Biochemist: How does the starting design, a 92-residue minibinder, sit on its target, a UBP-type zinc finger domain-containing protein from Streptosporangiales?

Target: MPVTPRSERCPACQALDATWTRLRVCLNCGWVACSDDSPHQHGRAHYLETDHPVVGALEPGSTWKWCYVHRREV

Starting design: SNEFERRLRRLEKIIARAGRKIKGALERAAAEGASPAEIERYRNELRAVVRAFLNAKTIRDLERVKRELRRRFREVRARFGPDVSAILRALN

Computed backbone of the complex, before any changes:
Amino acid sequence: MPVTPRSERCPACQALDATWTRLRVCLNCGWVACSDDSPHQHGRAHYLETDHPVVGALEPGSTWKWCYVHRREV
Amino acid sequence: SNEFERRLRRLEKIIARAGRKIKGALERAAAEGASPAEIERYRNELRAVVRAFLNAKTIRDLERVKRELRRRFREVRARFGPDVSAILRALN
Repeated sequence: MPVTPRSERCPACQALDATWTRLRVCLNCGWVACSDDSPHQHGRAHYLETDHPVVGALEPGSTWKWCYVHRREV
Repeated sequence: SNEFERRLRRLEKIIARAGRKIKGALERAAAEGASPAEIERYRNELRAVVRAFLNAKTIRDLERVKRELRRRFREVRARFGPDVSAILRALN
């Protein structure tokens, strides 16, 4: 099921003037947030704030999906 | 350690469920006319618990996160009723 990413950056990092390593898109709602190997882990924070556990990559054509609950590619 | 990881995983699920229920309760409160400042205060309280959880390194840290979640959301229970009661019970 395609979800449109809501941004091309991590809005939570931008609010902190912080950097990220990689970006993820929430496959439930399209929120974009930084990866677990980023300083602030905003993707995981989004999961914890919403119970939306599955993220994908922003790169066009990527089929990569990751689940915070299963802790694996899904 | 294995015990730390088990407690981390359990608490993570509890916090995520709390997040979903608080998000729903805040949306209803906003629809009923709650002030933006009140909504943002509760959102900031959830954010603080999430940050503390993400920074936890030890079982003592996790117990501190549990106490903070319980303390901060006792007031939320008074405001939002039974939506959060099951979450508070799961922290015991």

Structural biologist: Its first two helices lie against a target helix. The binder's Ile15, Ala16, Val50, Phe53 and Leu54 surround target Leu48, while its Glu12 and Arg20 form salt bridges with target Arg44 and Asp51, respectively. All structures and outcomes here are predictions, untested by experiment. Each mutant is built on, and compared with, the best design so far, the template.

Biochemist: What does Arg47→Lys do in helix 2?

Structural biologist: The calculation strongly disfavors it. Binder Arg47 only grazes target Glu49, yet with lysine the binder cannot be placed reliably. The charge is unchanged, and so slight a contact does not explain the result.

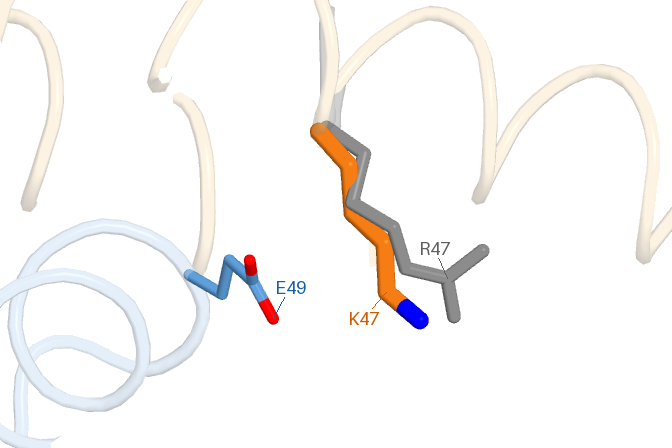
Arg47→Lys overlaid on the template's pose near target Glu49, with the old side chain gray, the new one orange and target residues blue. Dashes in these pictures mark polar contacts in a single prediction; the description keeps to bonds found in a majority of the models.

Biochemist: And Glu12→Ser, in helix 1?

Structural biologist: A large predicted loss. Glutamate pairs with target Arg44 and rests against target Tyr47 and Leu48. The mutant's placement is uncertain, plausibly because short, neutral serine can fill neither role.

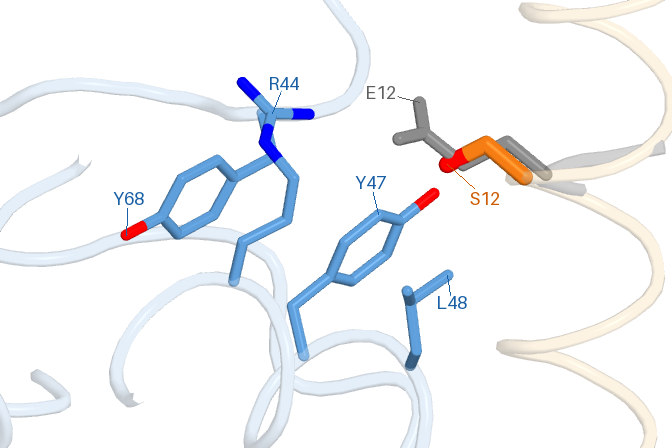
Glu12→Ser overlaid on the template's pose, with target Arg44, Tyr47, Leu48 and Tyr68.

Biochemist: What about Ile15→Val with Ala16→Val?

Structural biologist: The pair is disfavored. Both positions still touch target Leu48, and binder Glu12 gains a hydrogen bond to target Tyr47, but binder Arg20 stops packing against target Asp51. Valine may suit this helix poorly, though neither mutation can be blamed individually.

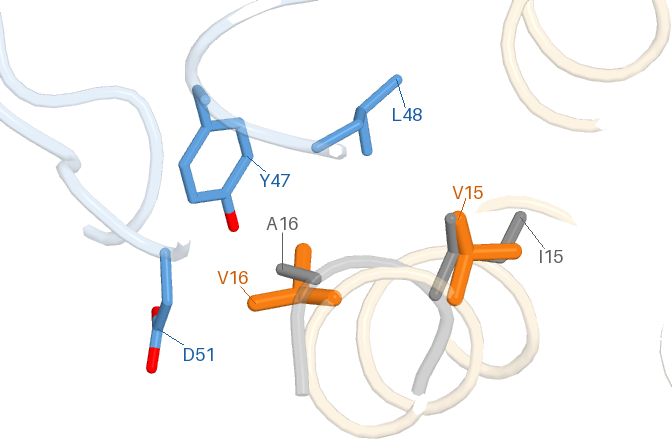
Ile15→Val and Ala16→Val, with target Tyr47, Leu48 and Asp51.

Biochemist: How do Glu12→Ala and Leu46→Arg fare?

Structural biologist: They are heavily disfavored, leaving no dependable binding mode. Alanine cannot form the bridge to target Arg44, which fits the serine result. Replacing the leucine that lies against target Glu49 may also contribute.

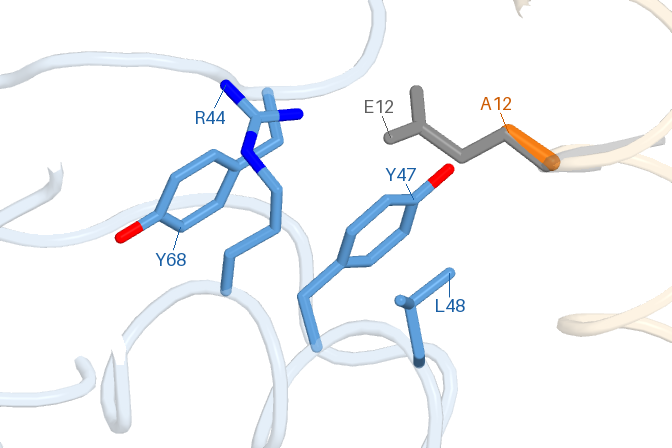
Glu12→Ala overlaid on the template's pose, with target Arg44, Tyr47, Leu48 and Tyr68.

Biochemist: What happens with Leu54→Met?

Structural biologist: The predicted loss is large. Leucine, on helix 2, nestles against target Arg44, Ala45 and Leu48, whereas the mutant has no clear placement. Methionine is also hydrophobic, so leucine's compact, branched shape probably matters.

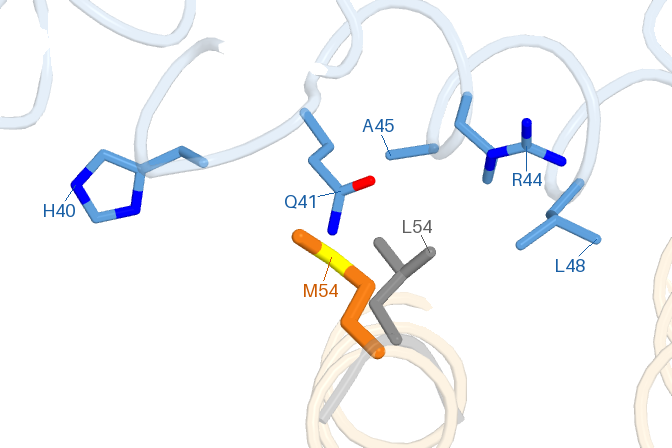
Leu54→Met overlaid on the template's pose, near target Arg44, Ala45 and Leu48.

Biochemist: And Lys23→Ser together with Arg47→Lys?

Structural biologist: Strongly disfavored, with an uncertain pose. Binder Lys23 only brushes target Glu49 and Thr50. Since Arg47→Lys alone gives a large loss, this says little about serine.

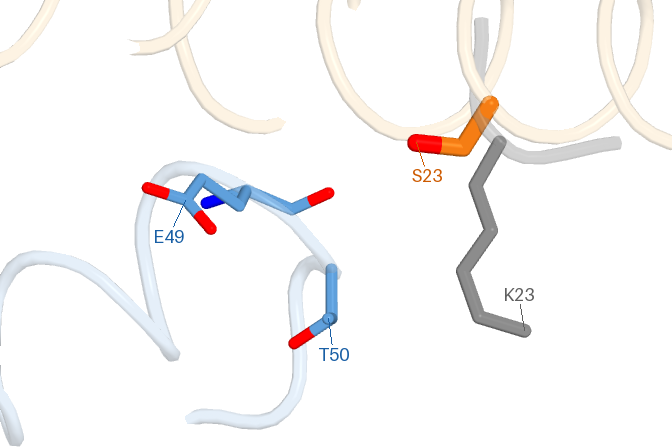
Lys23→Ser overlaid on the template's pose, with target Glu49 and Thr50.

Biochemist: What does Lys13→Arg do?

Structural biologist: It brings a predicted gain and enters the template. Lysine, on helix 1, hardly reaches target Tyr47 and Val69. Arginine settles against that valine and forms a salt bridge with target Asp51. Its longer reach and broad guanidinium group probably put the same charge to better use.

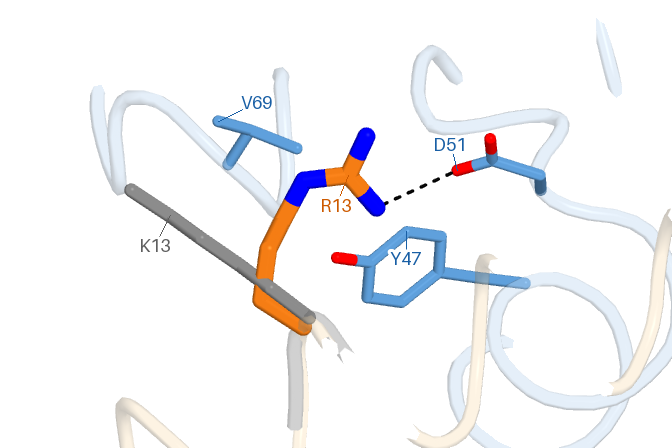
Lys13→Arg, with target Tyr47, Asp51 and Val69.

Biochemist: How about Arg47→Gly with Leu54→Phe?

Structural biologist: A large predicted loss, with no trustworthy pose. Glycine may loosen helix 2, and phenylalanine may crowd the spot leucine occupies by target Arg44, Ala45 and Leu48. Either could be responsible.

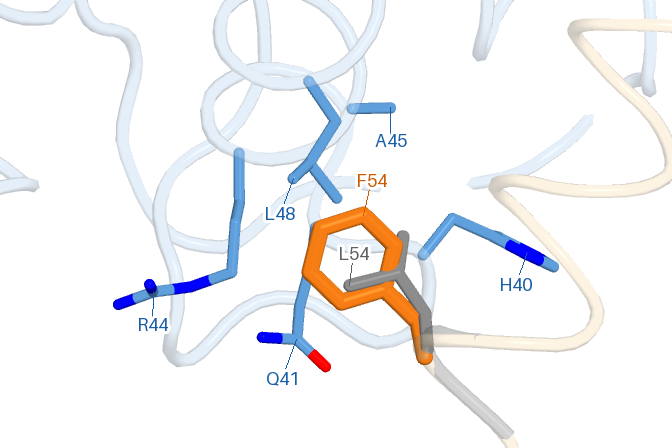
Leu54→Phe overlaid on the template's pose, near target Arg44, Ala45 and Leu48.

Biochemist: And Arg9→Tyr with Lys23→Leu?

Structural biologist: The calculation favors them, and both are carried forward. Binder Arg9 holds a positive charge close to target Arg71; tyrosine keeps the contact without that charge. Further along helix 1, leucine touches target Thr50, as lysine does in the template, while binder Ala16 loses contact with target Leu48. Relief of repulsion is a plausible cause, but neither mutation is isolated here.

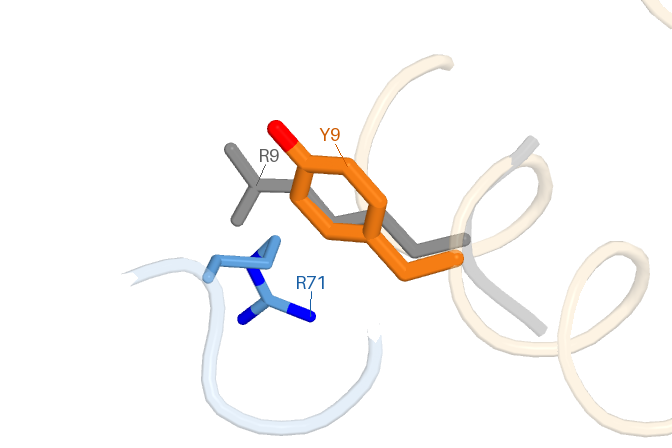
Arg9→Tyr, with target Arg71.

Biochemist: What comes of combining Ala16→Val and Leu54→Met?

Structural biologist: A large predicted loss. Valine adds contact with target Leu48 and methionine with target Gln41, but the binder shifts. Its Glu12 and Arg13 lose their bridges to target Arg44 and Asp51. The new side chains may push those charged pairs out of register.

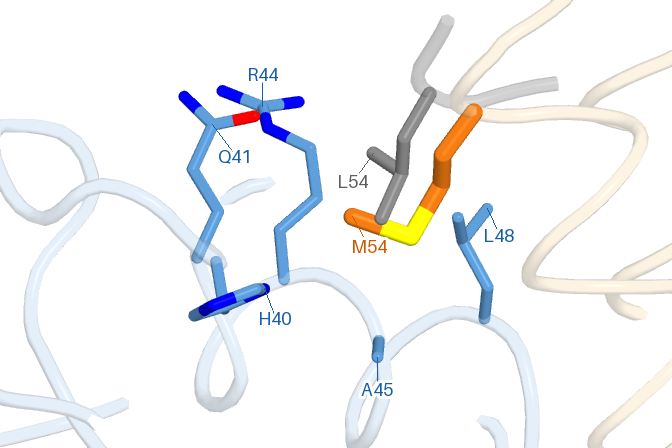
Leu54→Met, with target His40, Gln41, Arg44, Ala45 and Leu48.

Biochemist: And Arg17→Leu?

Structural biologist: The prediction is essentially unchanged, so the template stays. Either side chain only skims target Asp51, suggesting that this helix 1 position is peripheral.

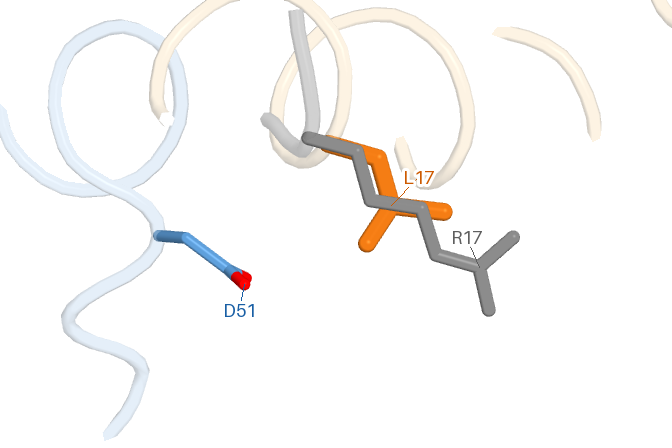
Arg17→Leu, with target Asp51.

Biochemist: What does Phe53→His do?

Structural biologist: It is strongly disfavored. Phenylalanine covers target Leu48 from helix 2, and with histidine the binder's position becomes doubtful. A smaller, more polar ring is probably a poor partner for that leucine.

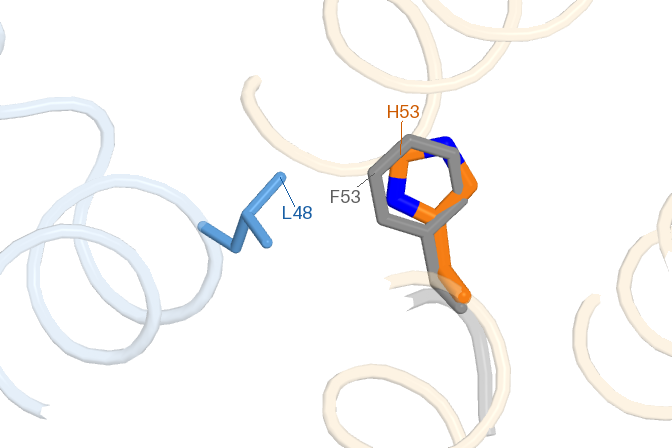
Phe53→His overlaid on the template's pose, with target Leu48.

Biochemist: How do Leu46→Lys and Phe73→Leu fare?

Structural biologist: They give a predicted gain, and both join the template. Lysine keeps leucine's contact with target Glu49 and adds hydrogen bonds to the backbone of target Leu48 and Glu49. Its amine should suit the exposed carbonyls near a helix end. Binder Ala16 also regains target Leu48. Position 73, in helix 3, has no lasting target contact either way, but an indirect contribution remains possible.

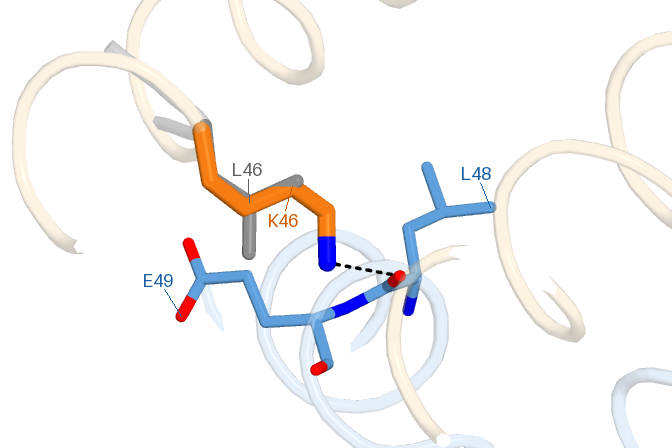
Leu46→Lys, with target Leu48 and Glu49.

Biochemist: What about Leu23→Lys with Lys46→Phe?

Structural biologist: They come out about even, and the template is kept. Position 23 still touches target Thr50, and phenylalanine lies against target Glu49 without the backbone hydrogen bonds. Those bonds may be dispensable, or the two mutations may offset each other.

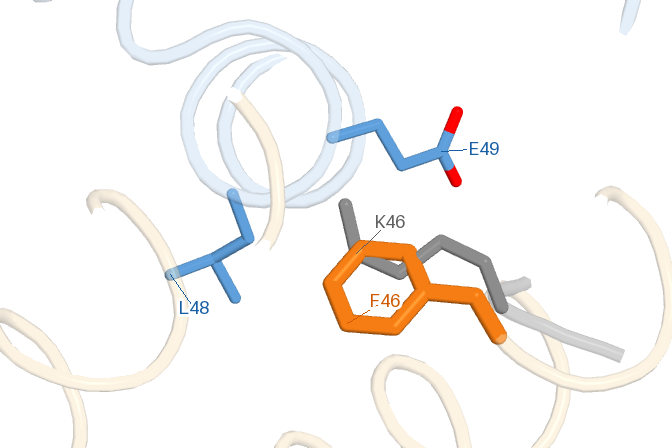
Lys46→Phe, with target Leu48 and Glu49.

Biochemist: And Arg17→Tyr?

Structural biologist: The calculation shows no real preference, so arginine remains. Tyrosine also makes only glancing contact with target Asp51, consistent with a tolerant edge position.

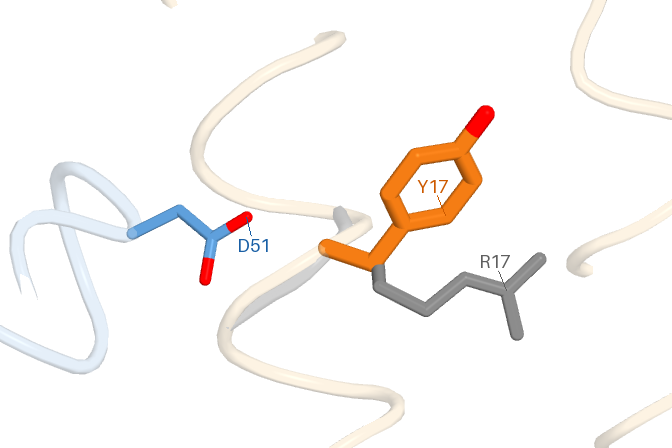
Arg17→Tyr, with target Asp51.

Biochemist: What happens with Tyr9→Asp and Leu23→Asn?

Structural biologist: The result is a predicted loss. Aspartate trades packing against target Arg71 for a salt bridge, and asparagine trades contact with target Thr50 for a hydrogen bond to the backbone of target Glu49. These polar contacts may not repay the lost packing and the cost of shedding water.

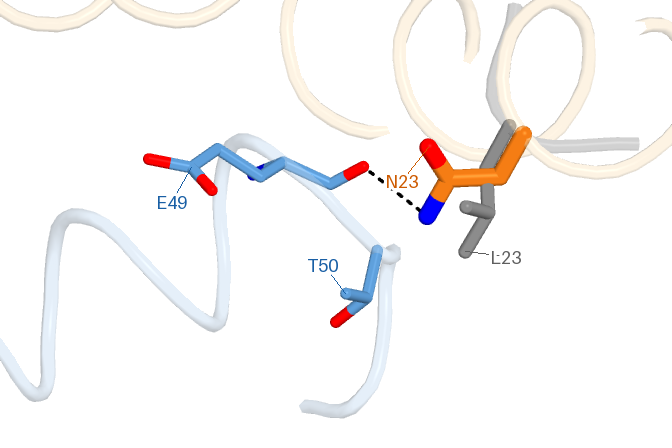
Leu23→Asn, with target Glu49 and Thr50.

Biochemist: How about Ala16→Tyr with Val50→Phe?

Structural biologist: Heavily disfavored, and no reliable complex emerges. Alanine fits against target Tyr47, Leu48 and Asp51, and valine against target Ala45 and Leu48. Aromatic rings probably overfill one or both spaces.

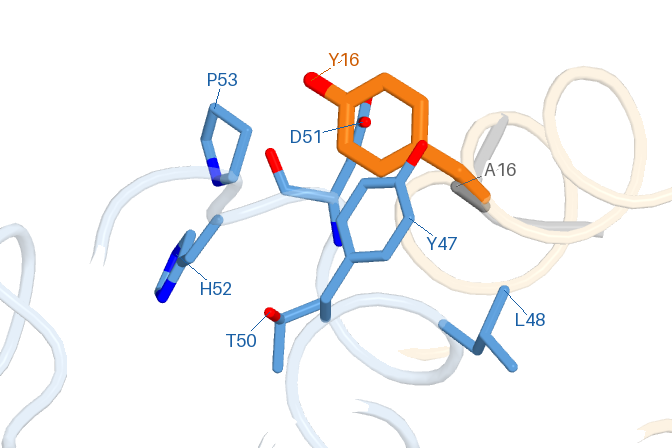
Ala16→Tyr overlaid on the template's pose, near target Tyr47, Leu48 and Asp51.

Biochemist: And Ala16→Glu with Phe53→Ile?

Structural biologist: The predicted loss is large, and the pose is uncertain. Glutamate would bring bulk and negative charge beside target Asp51, while isoleucine removes the ring over target Leu48. Their effects cannot be separated.

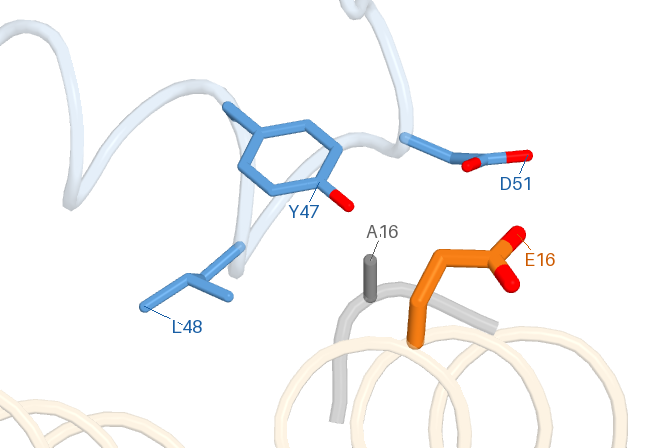
Ala16→Glu, with target Tyr47, Leu48 and Asp51.

Biochemist: What do Tyr9→Asn and Val50→Glu do?

Structural biologist: The calculation strongly disfavors them and cannot settle on a placement. Asparagine removes the ring beside target Arg71, and glutamate would put a charge against nonpolar target Ala45 and Leu48. Both could be costly.

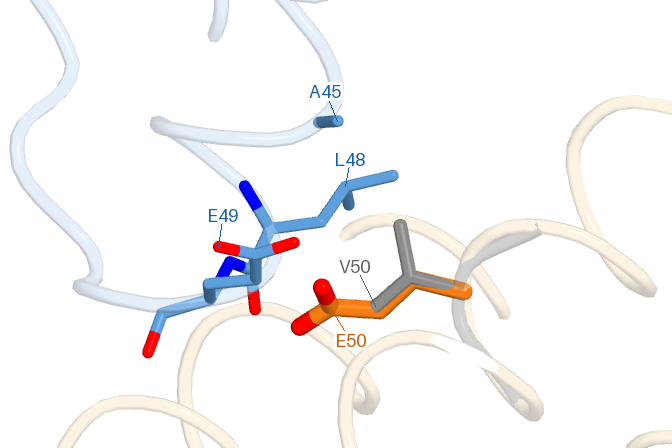
Val50→Glu overlaid on the template's pose, with target Ala45, Leu48 and Glu49.

Biochemist: Which design is best overall?

Structural biologist: The one carrying Arg9→Tyr, Lys13→Arg, Lys23→Leu, Leu46→Lys and Phe73→Leu. It shows a large predicted gain over the start, and its interface is modelled with confidence.

Final design: SNEFERRLYRLERIIARAGRKILGALERAAAEGASPAEIERYRNEKRAVVRAFLNAKTIRDLERVKRELRRRLREVRARFGPDVSAILRALN

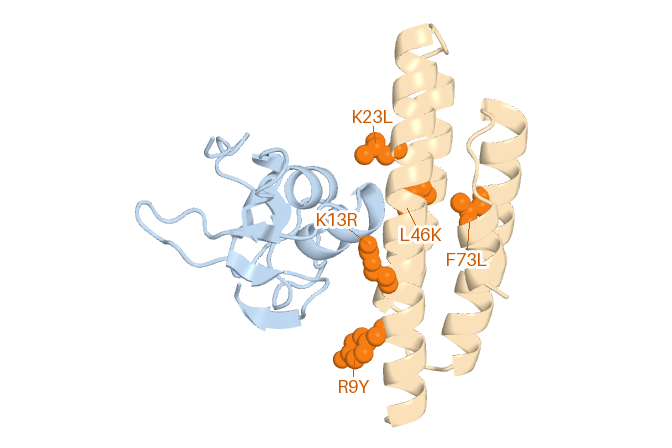
The final complex, with the target pale blue, the binder pale orange and side chains that differ from the start as orange spheres.

Biochemist: So what does this target want from a binder?

Structural biologist: The predictions favor a closely fitted hydrophobic cradle for target Leu48, made of the binder's Ile15, small Ala16, compact Val50, aromatic Phe53 and branched Leu54. Around it they favor complementary charges: binder Glu12 for target Arg44, and binder Arg13 and Arg20 for target Asp51. Arg13 is the only gain traced to a single mutation. Binder Arg20 is never varied, nor is binder Arg51, which hydrogen-bonds to the backbone of target His40.

At the binder's rim, Tyr9 with Leu23 is preferred to the charged or small polar pairs tried. Lysine suits position 46, though phenylalanine does about as well alongside Lys23, and position 17 is tolerant. The calculations argue against shortening Glu12 to a neutral residue, adding bulk or polarity to the cradle, or replacing binder Leu54 or Arg47, even conservatively.